The target was a DUF4238 domain-containing protein from Streptomycetaceae, and the sequence used may be just one domain of it. The site was a largely helical surface, with hydrophobic side chains set among charged and polar ones. All structures and outcomes here were computed, and none was tested by experiment.

Target sequence: MKAAQISRQHLVSQVLLKQFTTAGQDGSGRQLRPVDVRNPERRNKLASTRTCGWADTFVAFDSASAENLWSSVERRAPAAFEAVHAGTPFADPLHVEALRDLVVLHYVRSHRYRSVYTNAFETVSVKLRGQLVEQYPEQLRREALRQTRLHLAGSGPLGAFAERLIEQSEVTQEFENGKLFRTSIEGMFNKVRAAAAKWSLEVLTPESGQFLVGDNPAVSVRTDVRPFSYNMAFGDAHSIVLPISPRHLLALGRVNLVGTIPRTTVNDLNTVQIRAADHYVYMHPRSTRLETFARDTARRWRANQAKR

Starting minibinder, 67 residues: DDDDDDDDDFDEDRRRYRRRLKRASDIRDILSVLTPFLKLFMELFPFRFFFGDDDEDFDDIFDSFFS

The two are predicted to dock like this:
Amino acid sequence: MKAAQISRQHLVSQVLLKQFTTAGQDGSGRQLRPVDVRNPERRNKLASTRTCGWADTFVAFDSASAENLWSSVERRAPAAFEAVHAGTPFADPLHVEALRDLVVLHYVRSHRYRSVYTNAFETVSVKLRGQLVEQYPEQLRREALRQTRLHLAGSGPLGAFAERLIEQSEVTQEFENGKLFRTSIEGMFNKVRAAAAKWSLEVLTPESGQFLVGDNPAVSVRTDVRPFSYNMAFGDAHSIVLPISPRHLLALGRVNLVGTIPRTTVNDLNTVQIRAADHYVYMHPRSTRLETFARDTARRWRANQAKR
Amino acid sequence: DDDDDDDDDFDEDRRRYRRRLKRASDIRDILSVLTPFLKLFMELFPFRFFFGDDDEDFDDIFDSFFS
């Protein structure tokens, strides 16, 4: 019997994406503008929040547990956003907590985290295979003879056999079925949220221009040299940034501040969003200059990655 | 401090698995030790994601298990 599974799981919260929307011309639902960073030449229709910022089966094992945890953060966001728009984000410490938790949510619930997690497991599996061949070749040969009736000679055949044994293990099965990932991401969220409780929040507005938001929207940055470096571990970062509207960006770091930033810094932060994105960035429908900026930036980025 | 408990638990578990590994005689015994250790290691990975991924530290910790 197959348990019901929610396949469409939002990584970018719909409550956040709604901040980048306007009403449709026909009085239809609210819309935002996507740009495909993998195919910058592709024409994109305006879209609803329901069709944006989601991944198919991001948590594959007992996803209801994770969704309940995420919902506990997301339902507090609208009131906190209202305070940001009113210019009073620090008047209520519960709003500050909600905004901080939202940054942590998007930092952890992300394509980047999934990629880092997957790469780490694959790396460790390869290292384990190598250690089995290097440290236990006779034990491998004996087991191969027992299982296959073949006497495996050389490190190549032994490596392939060791890989098969690792693939059959309980931990690899839990990696494949998503149980290990679900446990990992829930633990990571709770641990980072607890550590971040002492961190401060900046609310930044542009002197001119607007923010866009990618599908990996919470990004660690260093801002001491331009262009900004990004996607480092938080211990090495100046802040984790999260755009929450065309006019507001959260920076989780060391000081409480409401501040204004110049257009060049807005462009650098939008560039970080575009480069960190897995597939799409999103913006307000009327941001046609920003659409051109996003396509041009993605095109140059793709060209640079192709030369590598 | 509460954060110190996680590090102490890993080190104690690592030493326990290493002792079991030294007693193991065939590959099935060896794997019965190594795969739970891999699971334990991957449960601590989120901590490294947050505080930094030093490839030398990662390799040092993993390789030291086999020395």

The binder's second helix supplied most of the starting interface, while its third lay against the target's Val124, Lys127, Leu128 and Gln131.

The first design changed Phe66 to Leu in that third helix, where the ring had rested on the target's Gln131. Computed binding was essentially unchanged. Leucine kept the contact, so an aromatic ring appeared unnecessary there.

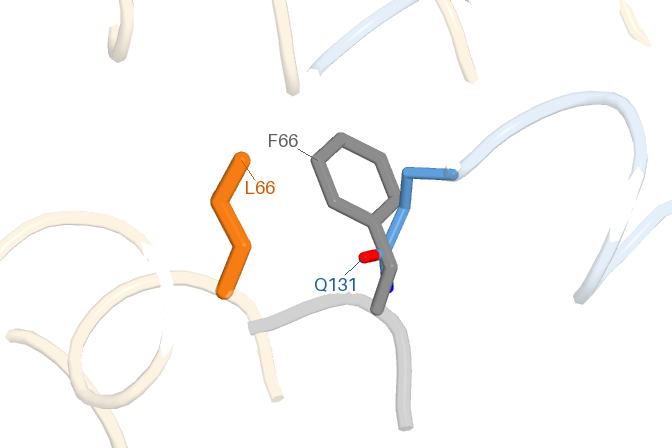
Phe66 to Leu beside the target's Gln131, with the old binder laid onto the new pose, the old side chain gray, the new one orange and the target blue. The close-ups each come from a single predicted structure, whose polar contacts are dashed; the text goes by what most predictions agree on, which may be fewer bonds.

Next came Phe49 to Lys, Phe51 to Leu and Phe62 to Leu. On the target, Phe49 had touched Val116, Phe51 had grazed Ala233 and Gly235, and Phe62 had covered Val124, Lys127 and Leu128. The set was predicted to be neutral. Leu51 reached Met188 and Val192 and made a backbone hydrogen bond with Gly235, but Lys49 left Val116 and Leu62 lost Leu128. Gains and losses may have cancelled.

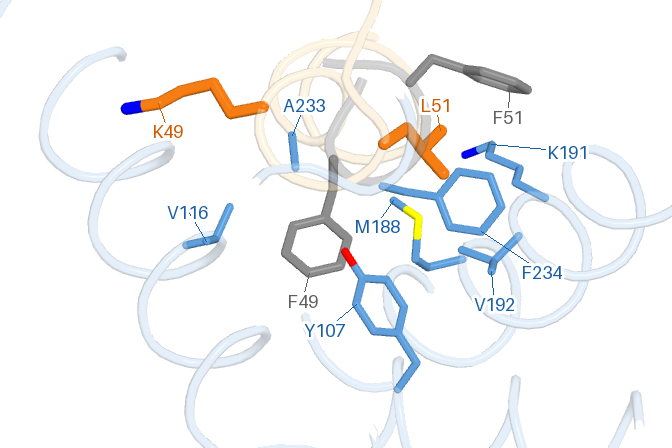
Phe51 to Leu and Phe49 to Lys, with target residues including Val116, Met188 and Val192.

Another design combined Lys39 to Glu, Phe62 to Leu and Phe66 to Ser. Lys39 had leaned on the target's Val171 and formed a salt bridge with Glu174, while the phenylalanines had anchored the third helix. It scored far below the starting design, and the binder could not be placed reliably. Putting an acid opposite Glu174 was a plausible cause, though the smaller side chains at 62 and 66 could have contributed.

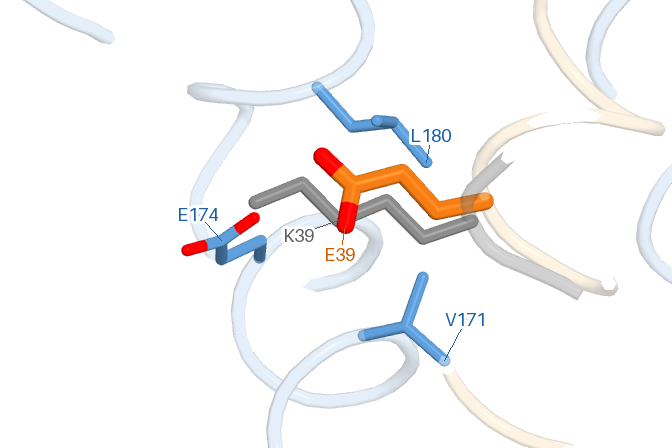
Lys39 to Glu, with the target's Val171, Glu174 and Leu180.

Asp26 to Pro, in the loop before the second helix, was tried with Phe49 to Leu and Phe66 to Leu. The old residues had brushed the target's Gln139 and rested on Val116 and Gln131, respectively. The combination was expected to reduce affinity. Both leucines kept their partners, but Pro26 made no lasting contact and the binder's Leu34 lost the target's Leu128. Proline may have shifted the helix, although its effect was not isolated.

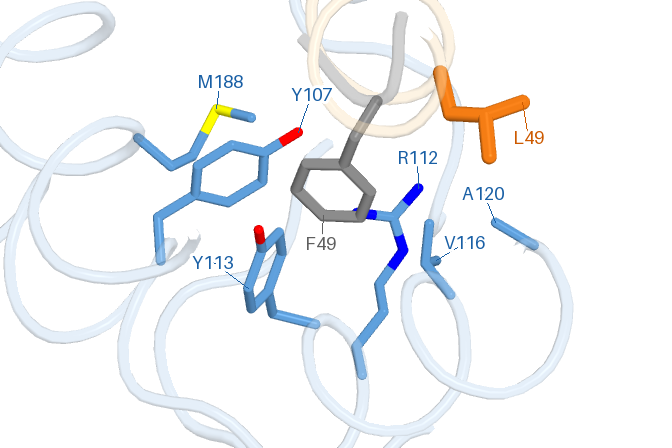
Phe49 to Leu, with target residues including Tyr113, Val116 and Ala120.

Phe62 to Met, alone, replaced the ring lying across the target's Val124, Lys127 and Leu128. The calculation showed no real preference. Methionine held the first two and gave up Leu128, suggesting that a flexible hydrophobic chain was sufficient.

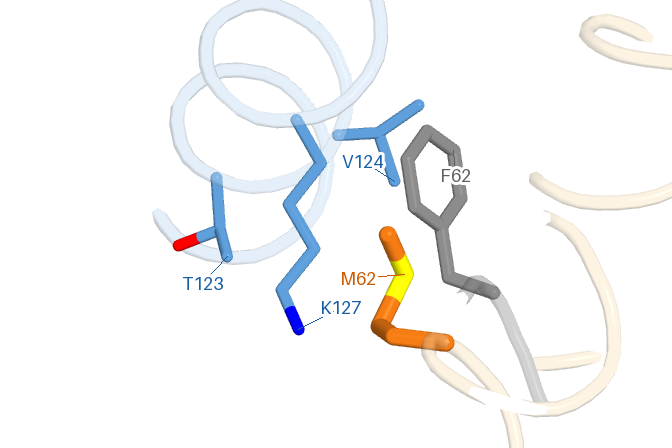
Phe62 to Met near the target's Thr123, Val124 and Lys127, with the old binder laid onto the new pose.

The following design carried Leu21 to Lys, Thr35 to Met and Lys39 to Asn. Leu21, in the first helix, had only skimmed the target's Tyr136, Thr35 had sat against Ser169 and Val171, and Lys39 had paired with Glu174. Computed binding went down. Met35 kept threonine's partners, Lys21 had no consistent contact, and Asn39 merely grazed the target's Leu180. The missing salt bridge was a likely cost, though three changes shared the result.

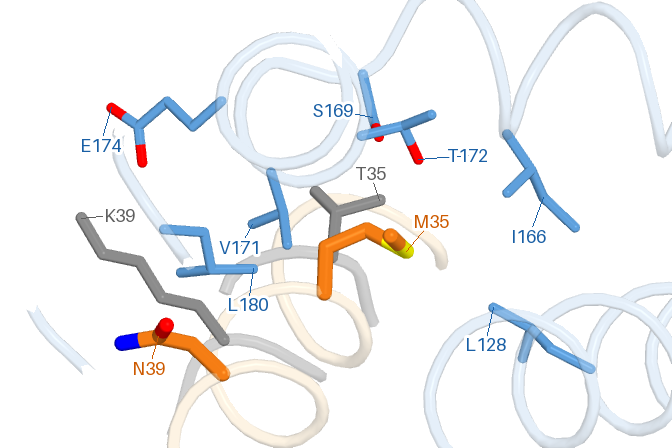
Thr35 to Met and Lys39 to Asn, with target residues including Ser169, Val171 and Glu174.

Ser25 to Thr, Leu31 to Arg and Phe49 to Tyr came together. Ser25 had lain loosely by the target's Gln139 and Arg142, Leu31 against Leu165, and Phe49 against Val116. This scored level with the starting design. Arg31 traded its hydrophobic contact for a salt bridge with the target's Glu143, but also approached Arg146, whose positive charge may have offset the benefit. Thr25 and Tyr49 made little contact.

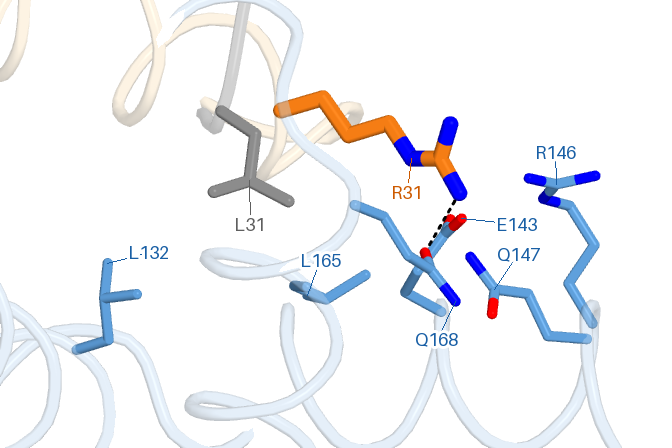
Leu31 to Arg, with target residues including Glu143, Arg146 and Leu165.

At the far end of the second helix, one design made Phe47 to Tyr, Phe51 to Trp and Gly52 to Asn. Phe47 had rested on the target's Lys191, and the other two had been just within reach of Ala233. The changes were predicted to be neutral. Trp51 nevertheless filled a broad pocket including the target's Tyr107, Val192, Phe234 and Ile240, and Tyr47 added Met188. The binder's Phe49 lost Val116 and its Asp53 neared the target's Asp236, which may have offset that packing.

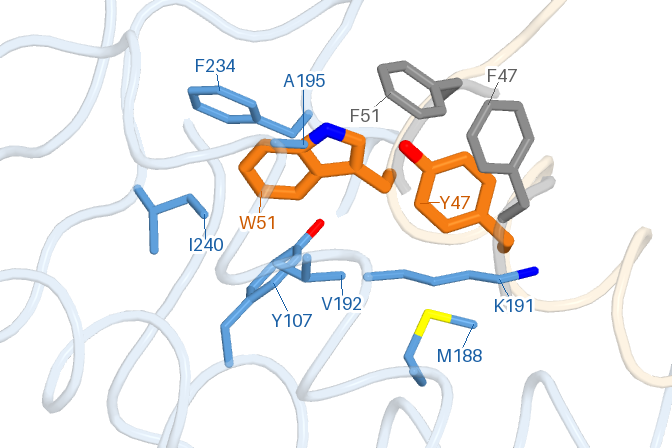
Phe51 to Trp and Phe47 to Tyr, with target residues including Tyr107, Lys191, Val192 and Phe234.

Phe51 to Ile, by itself, altered the residue hovering by the target's Ala233 and Gly235. Computed binding stayed about the same. Isoleucine met Met188, Val192 and Phe234 and made a backbone hydrogen bond with Gly235, but the binder's Leu34 and Leu38 lost contacts farther along the helix, perhaps cancelling the gain.

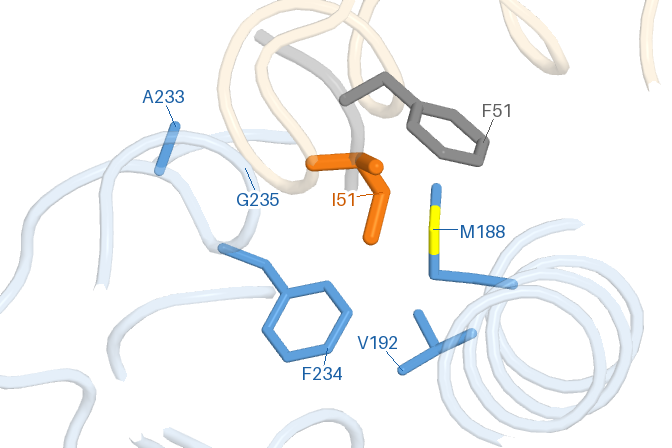
Phe51 to Ile, with target residues including Met188, Val192 and Phe234.

Phe51 to Thr put a small polar group at the same lightly engaged position. It scored neither above nor below the starting design. Threonine only brushed the target's Ala233, so little had apparently been given up.

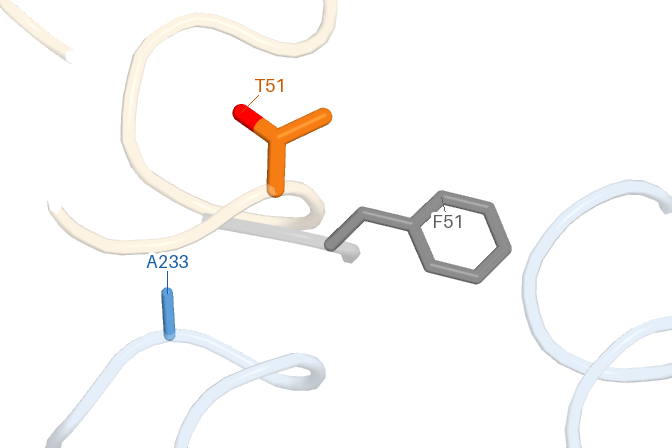
Phe51 to Thr beside the target's Ala233.

Leu31 to Met changed the residue near the start of the second helix that had touched the target's Leu165. It was expected to enhance affinity, and this became the best design so far. Methionine lay against the target's Leu132 and Ile166 instead. Its longer, unbranched chain probably fitted this hydrophobic patch more comfortably.

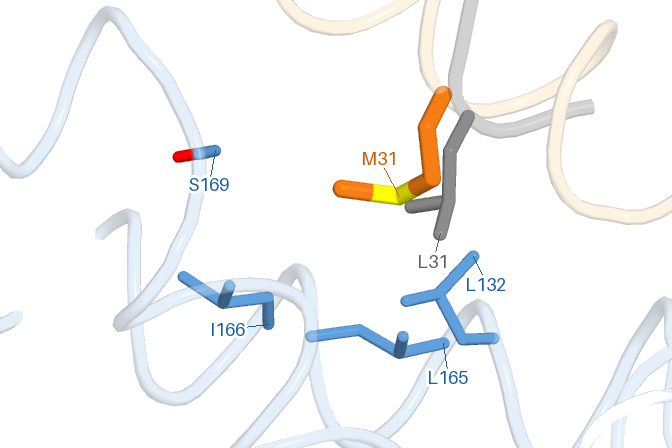
Leu31 to Met among the target's Leu132, Leu165, Ile166 and Ser169.

With Met31 retained, Phe51 to Glu, Phe62 to Glu and Phe66 to Ile followed. In this background Phe51 had settled against the target's Val192 and Phe234, Phe62 still covered Val124, Lys127 and Leu128, and Phe66 touched Gln131. The calculation disfavored the set. Glu51 lay outside the pocket near the target's Asp236, Glu62 kept Lys127 and reached Gln131 but left both hydrophobic partners, and Ile66 held its contact. Charges probably suited these nonpolar surfaces poorly.

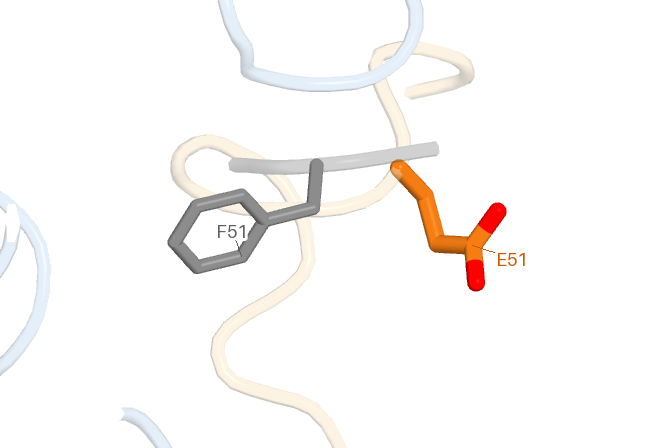
Phe51 to Glu, with the old binder laid onto the new pose and no target residue near enough to draw.

Asp26 to Leu, Ile30 to Leu and Phe51 to Pro were also made on the Met31 design. Asp26 had skimmed the target's Gln139, Ile30 had lain against Tyr136 and Gln139, and Phe51 had a backbone hydrogen bond with Gly235 besides its packing. Computed binding fell sharply, leaving no dependable model of the complex. Proline lacks an amide hydrogen and may have disrupted the helix end and its backbone pairing, but the other changes could not be excluded.

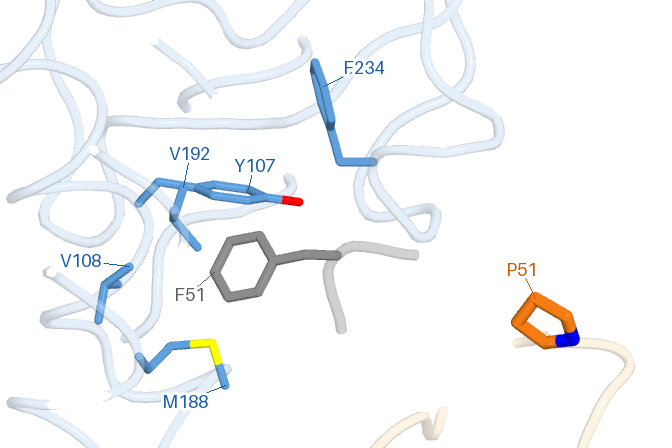
Phe51 to Pro, laid onto the earlier design's pose, with target residues including Tyr107, Val192 and Phe234.

Pro46 to Met replaced a proline within the second helix that had touched the target's Tyr113. The change was predicted to be beneficial and joined Met31 in the best design so far. Methionine kept Tyr113 and extended to Val116 and Tyr117, although the binder's Phe58 lost its contacts. Fuller hydrophobic packing and a more regular helix could both have helped.

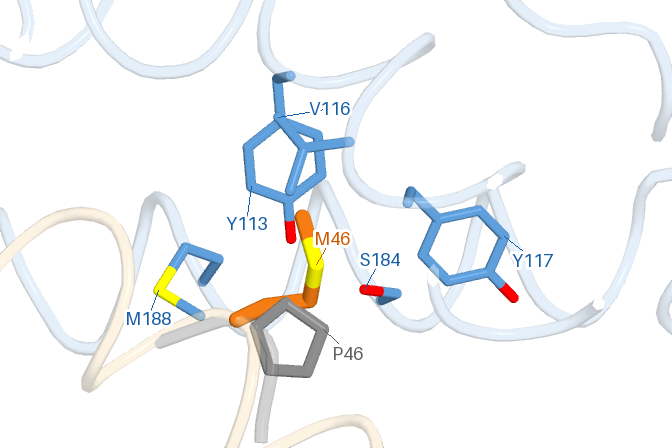
Pro46 to Met, with target residues including Tyr113, Val116 and Tyr117.

On that design, Phe51 to Met replaced a ring now seated among the target's Tyr107, Val108, Met188, Val192 and Trp199. Computed binding hardly moved, and the change was not kept. Methionine occupied much the same pocket, adding Phe234 and a backbone hydrogen bond with Gly235, and seemed an equivalent filler.

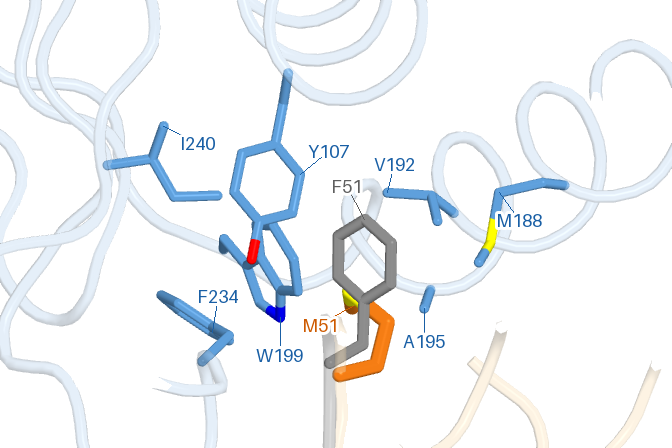
Phe51 to Met, with target residues including Tyr107, Val192, Trp199 and Phe234.

Phe51 to Met was then combined with Thr35 to Asn and Asp54 to Gly. Phe51 had filled that pocket, Thr35 had touched the target's Val171, and Asp54, in the following loop, had sat near the like-charged Asp236. This scored above the best design so far, and all three changes were kept. Asn35 hydrogen-bonded to the backbone of Val171, Gly54 removed an acid beside Asp236, and Met51 met Val192, Trp199 and Phe234. Since Met51 alone had been neutral, the new bond or the relieved repulsion probably mattered, but the two were not separated.

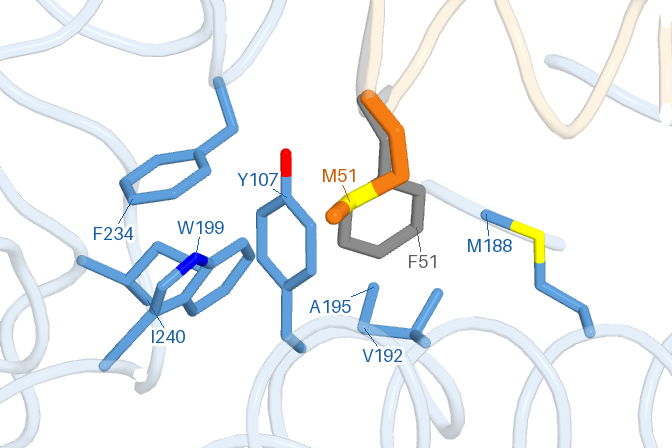
Phe51 to Met in the combined design, with target residues including Val192, Trp199 and Phe234.

That design was the best overall, carrying Met31, Asn35, Met46, Met51 and Gly54. Its computed binding was far above the start's, and its interface was predicted with confidence.

Final sequence: DDDDDDDDDFDEDRRRYRRRLKRASDIRDIMSVLNPFLKLFMELFMFRFFMGDGDEDFDDIFDSFFS

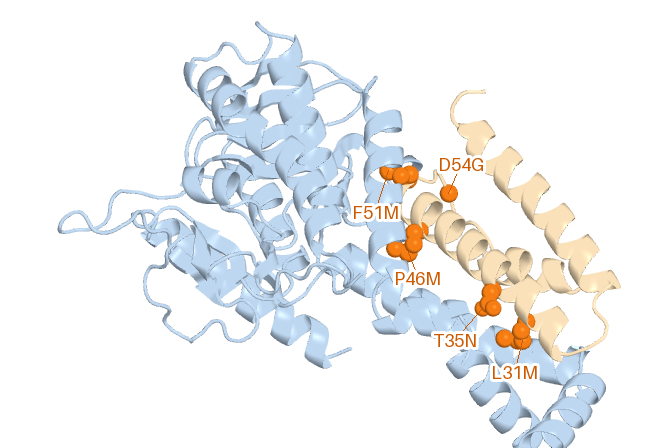
The final complex, with the target pale blue, the binder pale orange and the side chains that differ from the start as orange spheres.

For this target, the predictions favored a long hydrophobic helical face, carried by the binder's Ile27, Ile30, Leu34, Leu38, Phe41, Met42, Phe45, Phe47 and Phe50. The clearest preferences were for methionine at 31, against the target's Leu132 and Ile166, and at 46, against Tyr113, Val116 and Tyr117. Less certainly, they favored lysine at 39 opposite the target's Glu174, asparagine at 35 for the backbone of Val171, and glycine rather than an acid at 54 near Asp236.

Binder position 51 accepted side chains from threonine to tryptophan, and extra packing there brought no predicted gain by itself. In the third helix, methionine served as well as phenylalanine at 62, as did leucine at 66. The calculations argued for avoiding acids at 39, 51 and 62, proline at 26 and 51, and serine at 66, though each warning came from designs carrying several changes.